The target is an antitoxin SocA-like Panacea domain-containing protein from Geobacteraceae: MERLQRAAVILSLAEKLWEKGSWCGETHIQKAAYILKEMLEVPLESEFVLYKHGPYSFDLTDDLARFKADGILQEEVMPYPYGPRIRPGKLAEQIRSKFPKTTAKYLPIVQFVADNLGDSKVTVLERLATALYVTREGVAAADVRARARRLNELKPHVPLDEAQEAVERVDRMIGESRRLKAA

The starting design is a 71-residue minibinder: NDYEEKIDRIYQLIKSNLQQIYFNLEYVIRNGDFDDDQAYYILHRIRDIFRLLRLLREARREQRESERRRQ

Here is the predicted structure of the unmutated complex.
Amino acid sequence: MERLQRAAVILSLAEKLWEKGSWCGETHIQKAAYILKEMLEVPLESEFVLYKHGPYSFDLTDDLARFKADGILQEEVMPYPYGPRIRPGKLAEQIRSKFPKTTAKYLPIVQFVADNLGDSKVTVLERLATALYVTREGVAAADVRARARRLNELKPHVPLDEAQEAVERVDRMIGESRRLKAA
Amino acid sequence: NDYEEKIDRIYQLIKSNLQQIYFNLEYVIRNGDFDDDQAYYILHRIRDIFRLLRLLREARREQRESERRRQ
């Protein structure tokens, strides 16, 4: 997927997150994009690593900076302790009009992710994304409790019960997503 | 012109990152509390400034190339 096609997908993601009441900051976009790529196989080409607050892509951060510079996205600065919010920029419609097929192809998938994430706080998103990470890792992938224990090992501040809940939520989302692939 | 608008956007983004660092440090001074999450946040703002400085250099090079083509 070319950079401007990725811009069209990320633009749609930001719009749908806003519609669901998300803060739609960088962390929200990072975790949502991780789900798009690793759960739903959207070819964003961003490489994610486990970082301080769960899966994180430096490639995506580079893309976001470029999309903001290009006017496709813009950020709204907020007072401390809030991070900036990201929304469509002045040139968003130009990108959408150049990539209508990309936009139409991925809109249902973007909507599914936005519907499931809603207005979730960054701590909820961190747990969910890390749960997907341990699920993709393949260590005891079928066993909810083993994945929850692995999540707690990687992120000791996440209690085991919260880790298990996040893993179960990932499993539910994967199950629900099958209707998108059958369509 | 498109290049001037892009250069302006990059400048405002750099300024925004500096403002965010300033507000975080002002909060620490006022309340006397600095933790790993604040350090992480500030580090990310600084990394973003370096990205934006690279994009700024790129945009100015493109602007100069565009001006040469008109001559």

The site combines a helical stretch of the target, including D62, A65, R66, K68, A69 and D70, with loops carrying Y51, H53, Y56 and Y80. The binder lays two helices across it. Helix 1 runs from the target's A69 toward Y80, while helix 2 runs from the target's H53, past E26, to R66. Every structure and outcome here is computed, and none comes from a binding measurement.

The first candidate carries F23G and L55I, and if I had to sum up its predicted binding in a word, it'd be better. Binder position 23 has no steady target contact either way, and I55 rests against the target's A65 and R66 as leucine did. Binder Q20 picks up target V77, while binder D37 loses its hydrogen bond to target H53. These shifts don't clearly explain the gain. Both mutations enter the parent sequence, the best design so far, on which each new candidate is built.

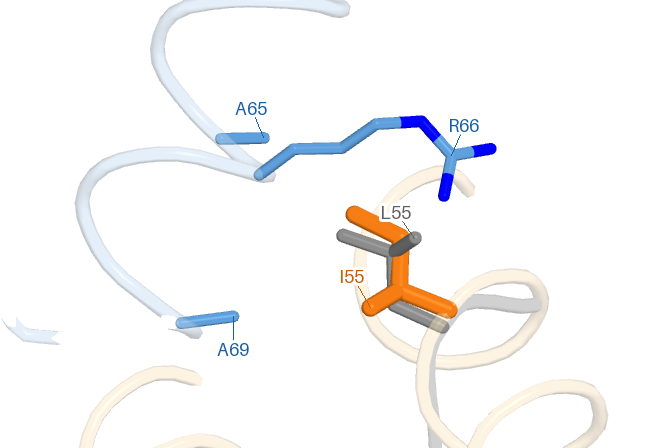
L55I beside target A65, R66 and A69, with the old side chain gray, the new one orange and target residues blue. The close-ups each come from a single predicted structure, whose polar contacts are dashed; the description keeps to bonds found in a majority of the models.

Predicted consequence of D48W with R54W: greatly weakened binding. Binder D48 and R54 form salt bridges with target K68 and D62, respectively. W48 instead spreads over the target's E26, T61, L64, A65 and K68, while W54 only grazes target R66. Large neutral rings seem a poor trade for charges on this polar surface, so the parent sequence stands.

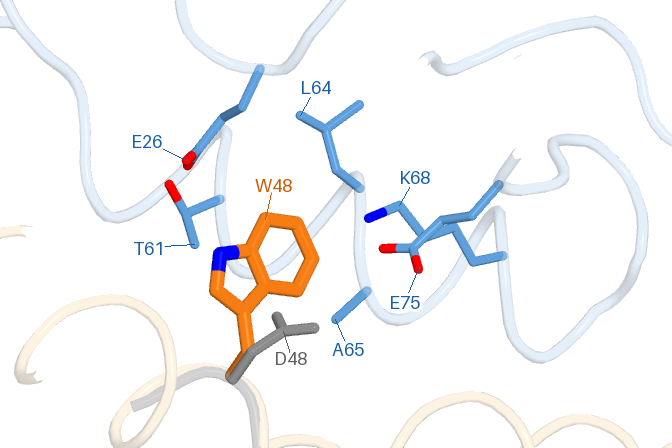
D48W among target E26, T61, L64, A65, K68 and E75.

If K6M, Y41Q, R47M and R51N are made, the binder is expected to bind worse. Binder positions 6 and 51 lose their salt bridges to target D70 and D62, and Q41 hardly reaches target Y80. M47 exchanges a hydrogen bond to target Y51 for contact with target Y56 and F58. Any of these losses could matter, and none of the mutations is kept.

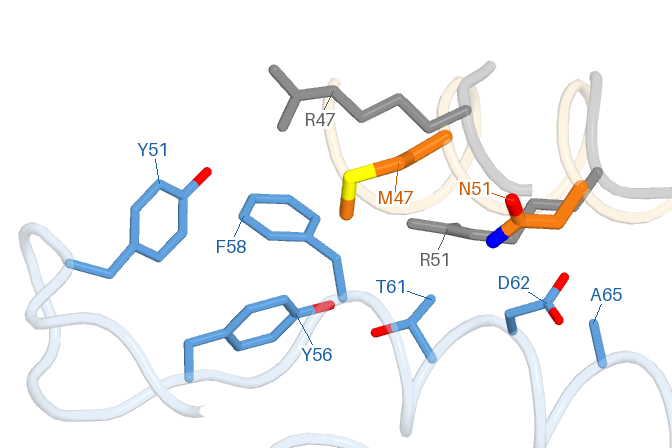
R51N and R47M with target Y51, Y56, F58, T61, D62 and A65.

My one-word summary of the prediction for N24G, R45K and D48E would be better. G24 gives up most of its contact with target Y80, and K45 only brushes target P84. E48 keeps the salt bridge to target K68 and remains near the like-charged target E75. Glutamate's extra reach may help, but the contacts show no clear cause. All three join the parent sequence.

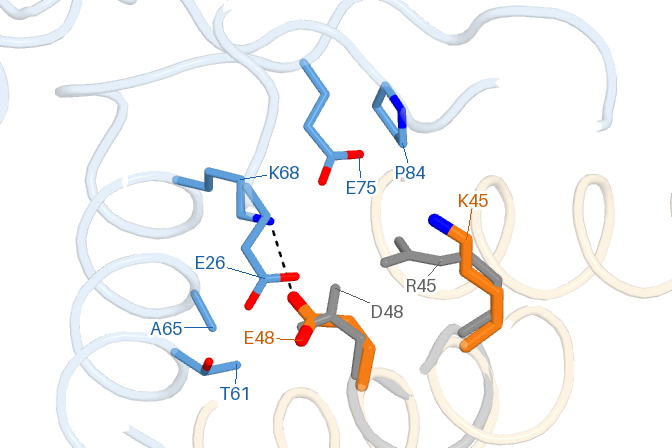
D48E and R45K near target E26, K68, E75 and P84.

Computed consequence of R9P, Y27M, Y40T and E58A: much weaker binding, with no reliable placement of the binder. In the parent sequence, R9 hydrogen-bonds to the target backbone at A69 and D70, Y27 and Y40 lean on target Y80 and Y51, and E58 pairs with target R66. Proline cannot replace those hydrogen bonds and tends to break helices, making it my main suspect, though it isn't tested alone. The set is dropped.

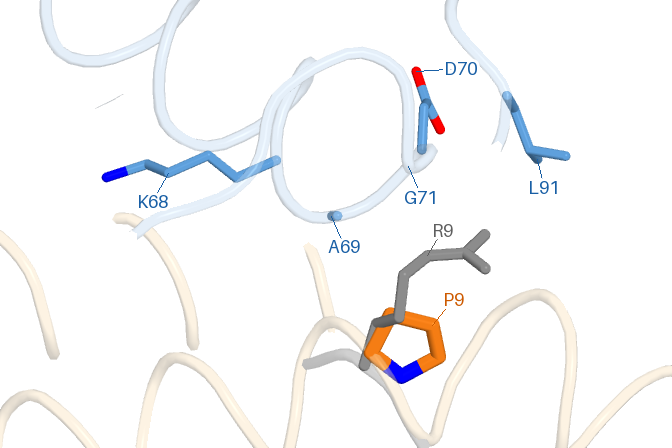
R9P, laid onto the earlier design's pose, near target A69, D70 and G71.

Make I7V, Q20M, Q38A and K45H, and the binder is predicted to bind about equally well. M20 keeps target V77 and adds target P84, while A38 loses the hydrogen bond to target Y80. V7 stays off the interface, and H45 is as marginal as lysine was. Small gains and losses may cancel, and the parent sequence is unchanged.

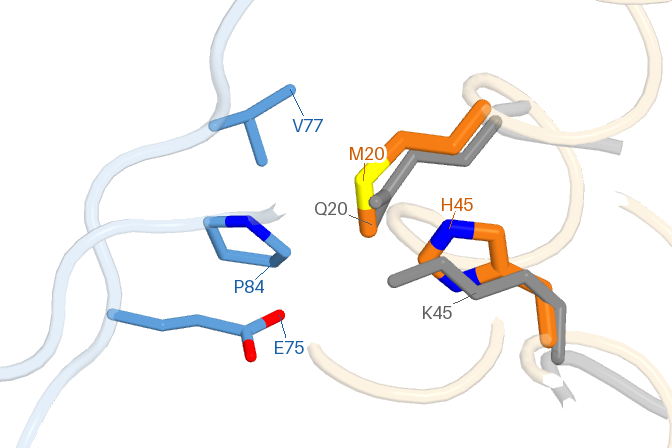
Q20M and K45H beside target E75, V77 and P84.

In a word, the prediction for L52N with R54K is worse. K54 loses arginine's salt bridge to target D62 and sits near the positive target R66, so keeping the charge doesn't keep the interaction. Binder position 52 only skims target A65 either way, although asparagine may support the helix less well than leucine. Neither mutation stays.

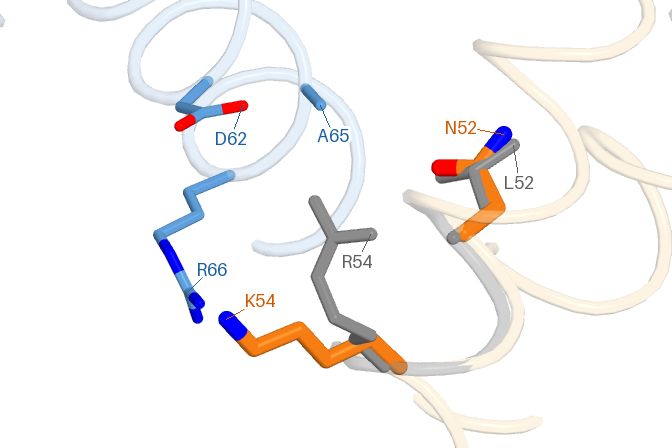
R54K and L52N with target D62, A65 and R66.

Expected consequence of I10V with D37E: preserved binding. V10 still sits against target A69. The longer E37 forms a salt bridge with target K52 and a hydrogen bond with target H53, both of which aspartate scarcely reached. That looks attractive, but the pair brings no net gain and isn't adopted.

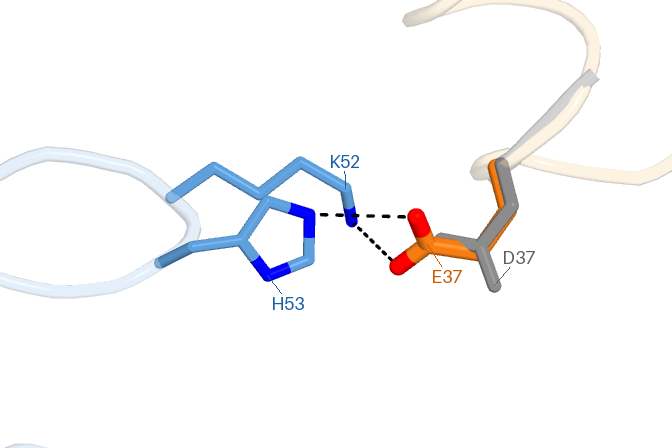
D37E beside target K52 and H53.

If K6R, Y27L, K45W and R51Y go in, the modelled binder binds worse. Y51 of the binder trades the salt bridge to target D62 for a hydrogen bond to target R66. R6 still pairs with target D70 but also approaches that positive R66. L27 largely lets go of target Y80, and W45 finds no steady partner. Poorer charge matching and a looser hold on target Y80 are both plausible causes, and the parent sequence stays.

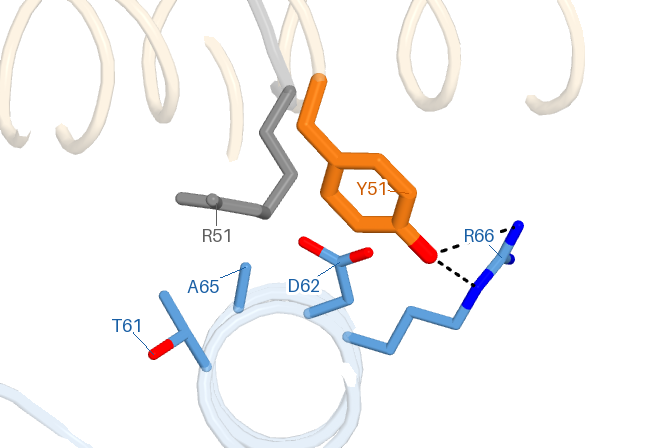
R51Y with target T61, D62, A65 and R66.

If I had to sum up the computed effect of S16N with N31E in a word, it'd be neutral. Where serine made only glancing contact, N16 hydrogen-bonds to target E75 and lies against target V77. Binder position 31 has no steady contact before or after. A new hydrogen bond must repay the cost of displacing water, which may be why nothing is gained. The pair isn't carried forward.

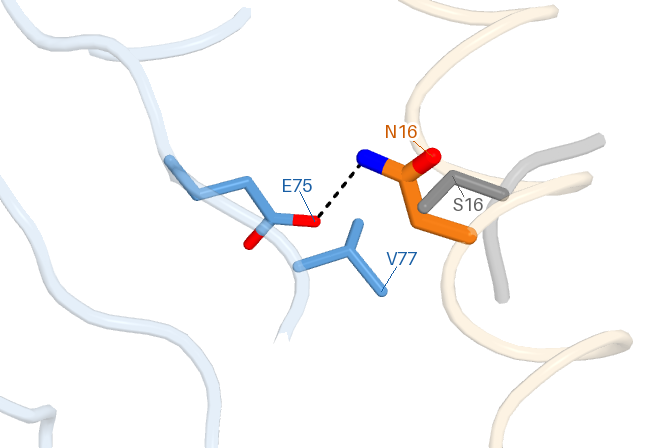
S16N beside target E75 and V77.

Predicted consequence of Y40L, K45E, E48L and E58K: sharply weakened binding. L40 shifts from target Y51 to target K52, and E45 has no steady contact. L48 meets target T61 instead of pairing with target K68, while K58 loses the salt bridge to target R66 and lands near the positive target R3. Disrupted charge pairing along helix 2 probably contributes, and all four are discarded.

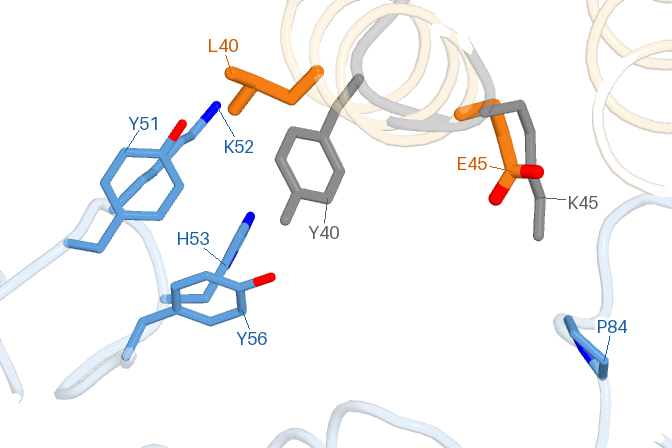
Y40L and K45E with target Y51, K52, H53, Y56 and P84.

With Y27H, Q38A and L52D, the binder is expected to bind worse. H27 still rests on target Y80, A38 loses that contact, and D52 remains at the fringe of target A65. Since Q38A appeared in a neutral candidate, I suspect the other two more. Aspartate, like the earlier asparagine at binder position 52, is polar and a poorer helix former than leucine. The parent sequence holds.

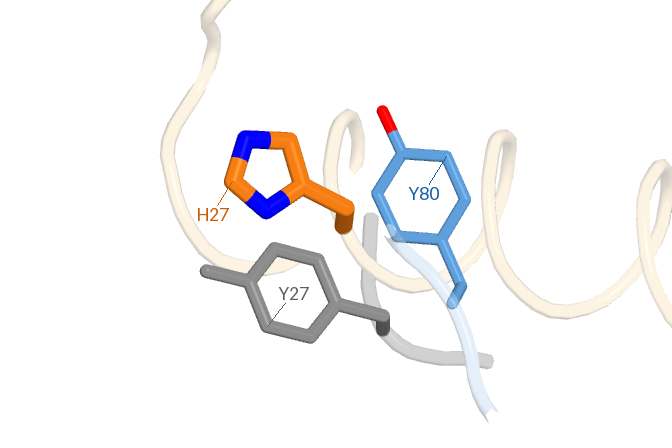
Y27H beside target Y80.

For Q20M, Q38S and Y41F, my word for the prediction would be neutral. M20 again adds target P84 to its contact with target V77. S38 preserves the hydrogen bond to target Y80, and F41 keeps an aromatic ring against it. The old roles seem adequately filled, but nothing is adopted.

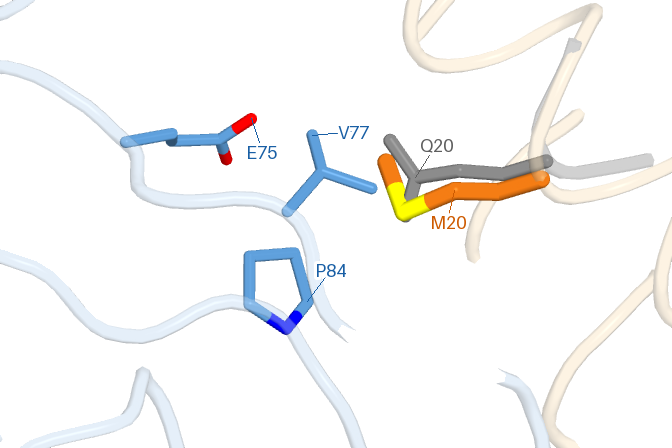
Q20M with target E75, V77 and P84.

Modelled consequence of K6L, Q38L, Y41W and L52V: greatly weakened binding. L6 still meets target A69 but cannot pair with target D70. L38 and W41 both contact target Y80, though the hydrogen bond from position 38 is gone, and V52 leaves target A65. Binder I10 and Y40 also lose target A69 and Y51, respectively, suggesting a disturbed fit across both helices. These mutations are left behind.

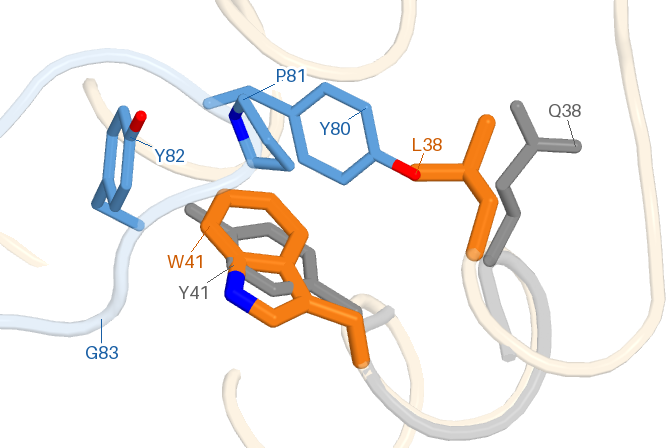
Y41W and Q38L beside target Y80, P81, Y82 and G83.

If S16N and H44Y are made, the binder is predicted to bind about as well as before. N16 again engages target E75 and V77, and Y44 hydrogen-bonds to target Y56 as well as histidine's partner, target E26. Meanwhile, binder Q38, R47 and E48 lose polar links to target Y80, Y51 and K68, possibly offsetting the gains. The parent sequence remains.

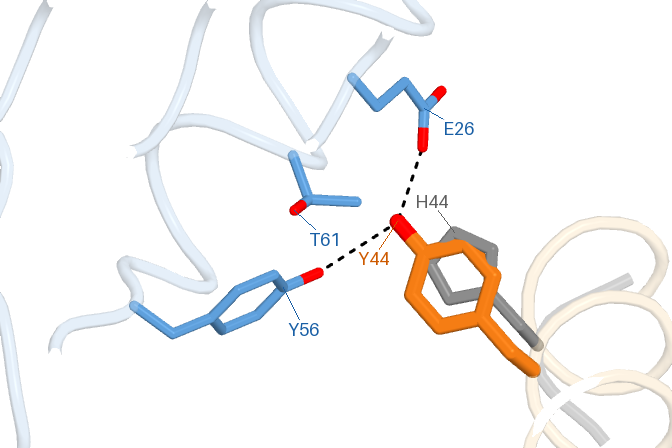
H44Y with target E26, Y56 and T61.

Summed up in a word, the prediction for S16N, D37E, H44Y and K45R is better. N16 engages target E75 and V77, E37 reaches target K52 and H53, and Y44 lies against target E26 and Y56, hydrogen-bonding to the latter. R45, the starting residue restored, forms a salt bridge with target E26 that lysine lacked. Binder Y41 gains target P81 and the backbone of target Y82, while binder E48 loses its bridge to target K68. The first three mutations all appeared in neutral candidates, so arginine may tip the balance, but the gain could equally need the combination. All four are kept.

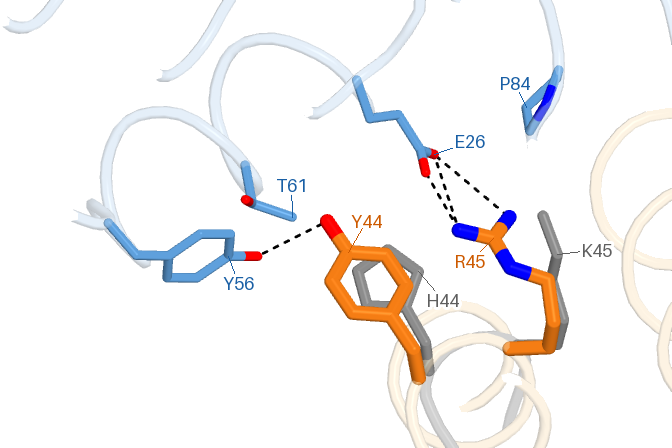
H44Y and K45R with target E26, Y56, T61 and P84.

That candidate is the best overall and is predicted to bind far better than the start, with a confidently modelled interface. Its net mutations are S16N, F23G, N24G, D37E, H44Y, D48E and L55I, giving: NDYEEKIDRIYQLIKNNLQQIYGGLEYVIRNGDFDDEQAYYILYRIREIFRLLRILREARREQRESERRRQ

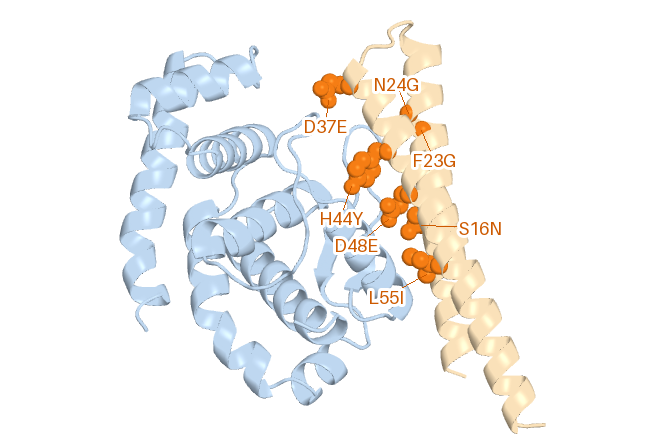
The final complex, with the target pale blue, the binder pale orange and side chains that differ from the start as orange spheres.

The predictions favor a binder that matches this target's charges: K6 for target D70, E37 for target K52, R45 for target E26, R51 for target D62 and E58 for target R66. Binder R9 adds hydrogen bonds to the target backbone, while aliphatic side chains at 10 and 55 cover target A69 and A65. Toward the loops, the favored design uses aromatics, with Y27 and Y41 on target Y80, Y40 along target Y51 to H53, and Y44 on target Y56. Binder positions 16, 20 and 38 appear more forgiving.

Because the mutations come in groups, the warnings are inferences. The predictions favor keeping K6, R51, R54 and L52, along with an acidic residue at 48, even though its salt bridge appears dispensable. They disfavor sets that put proline in helix 1, reverse charges on helix 2, or replace charged interface residues with hydrophobic ones, however much target surface the new side chain covers.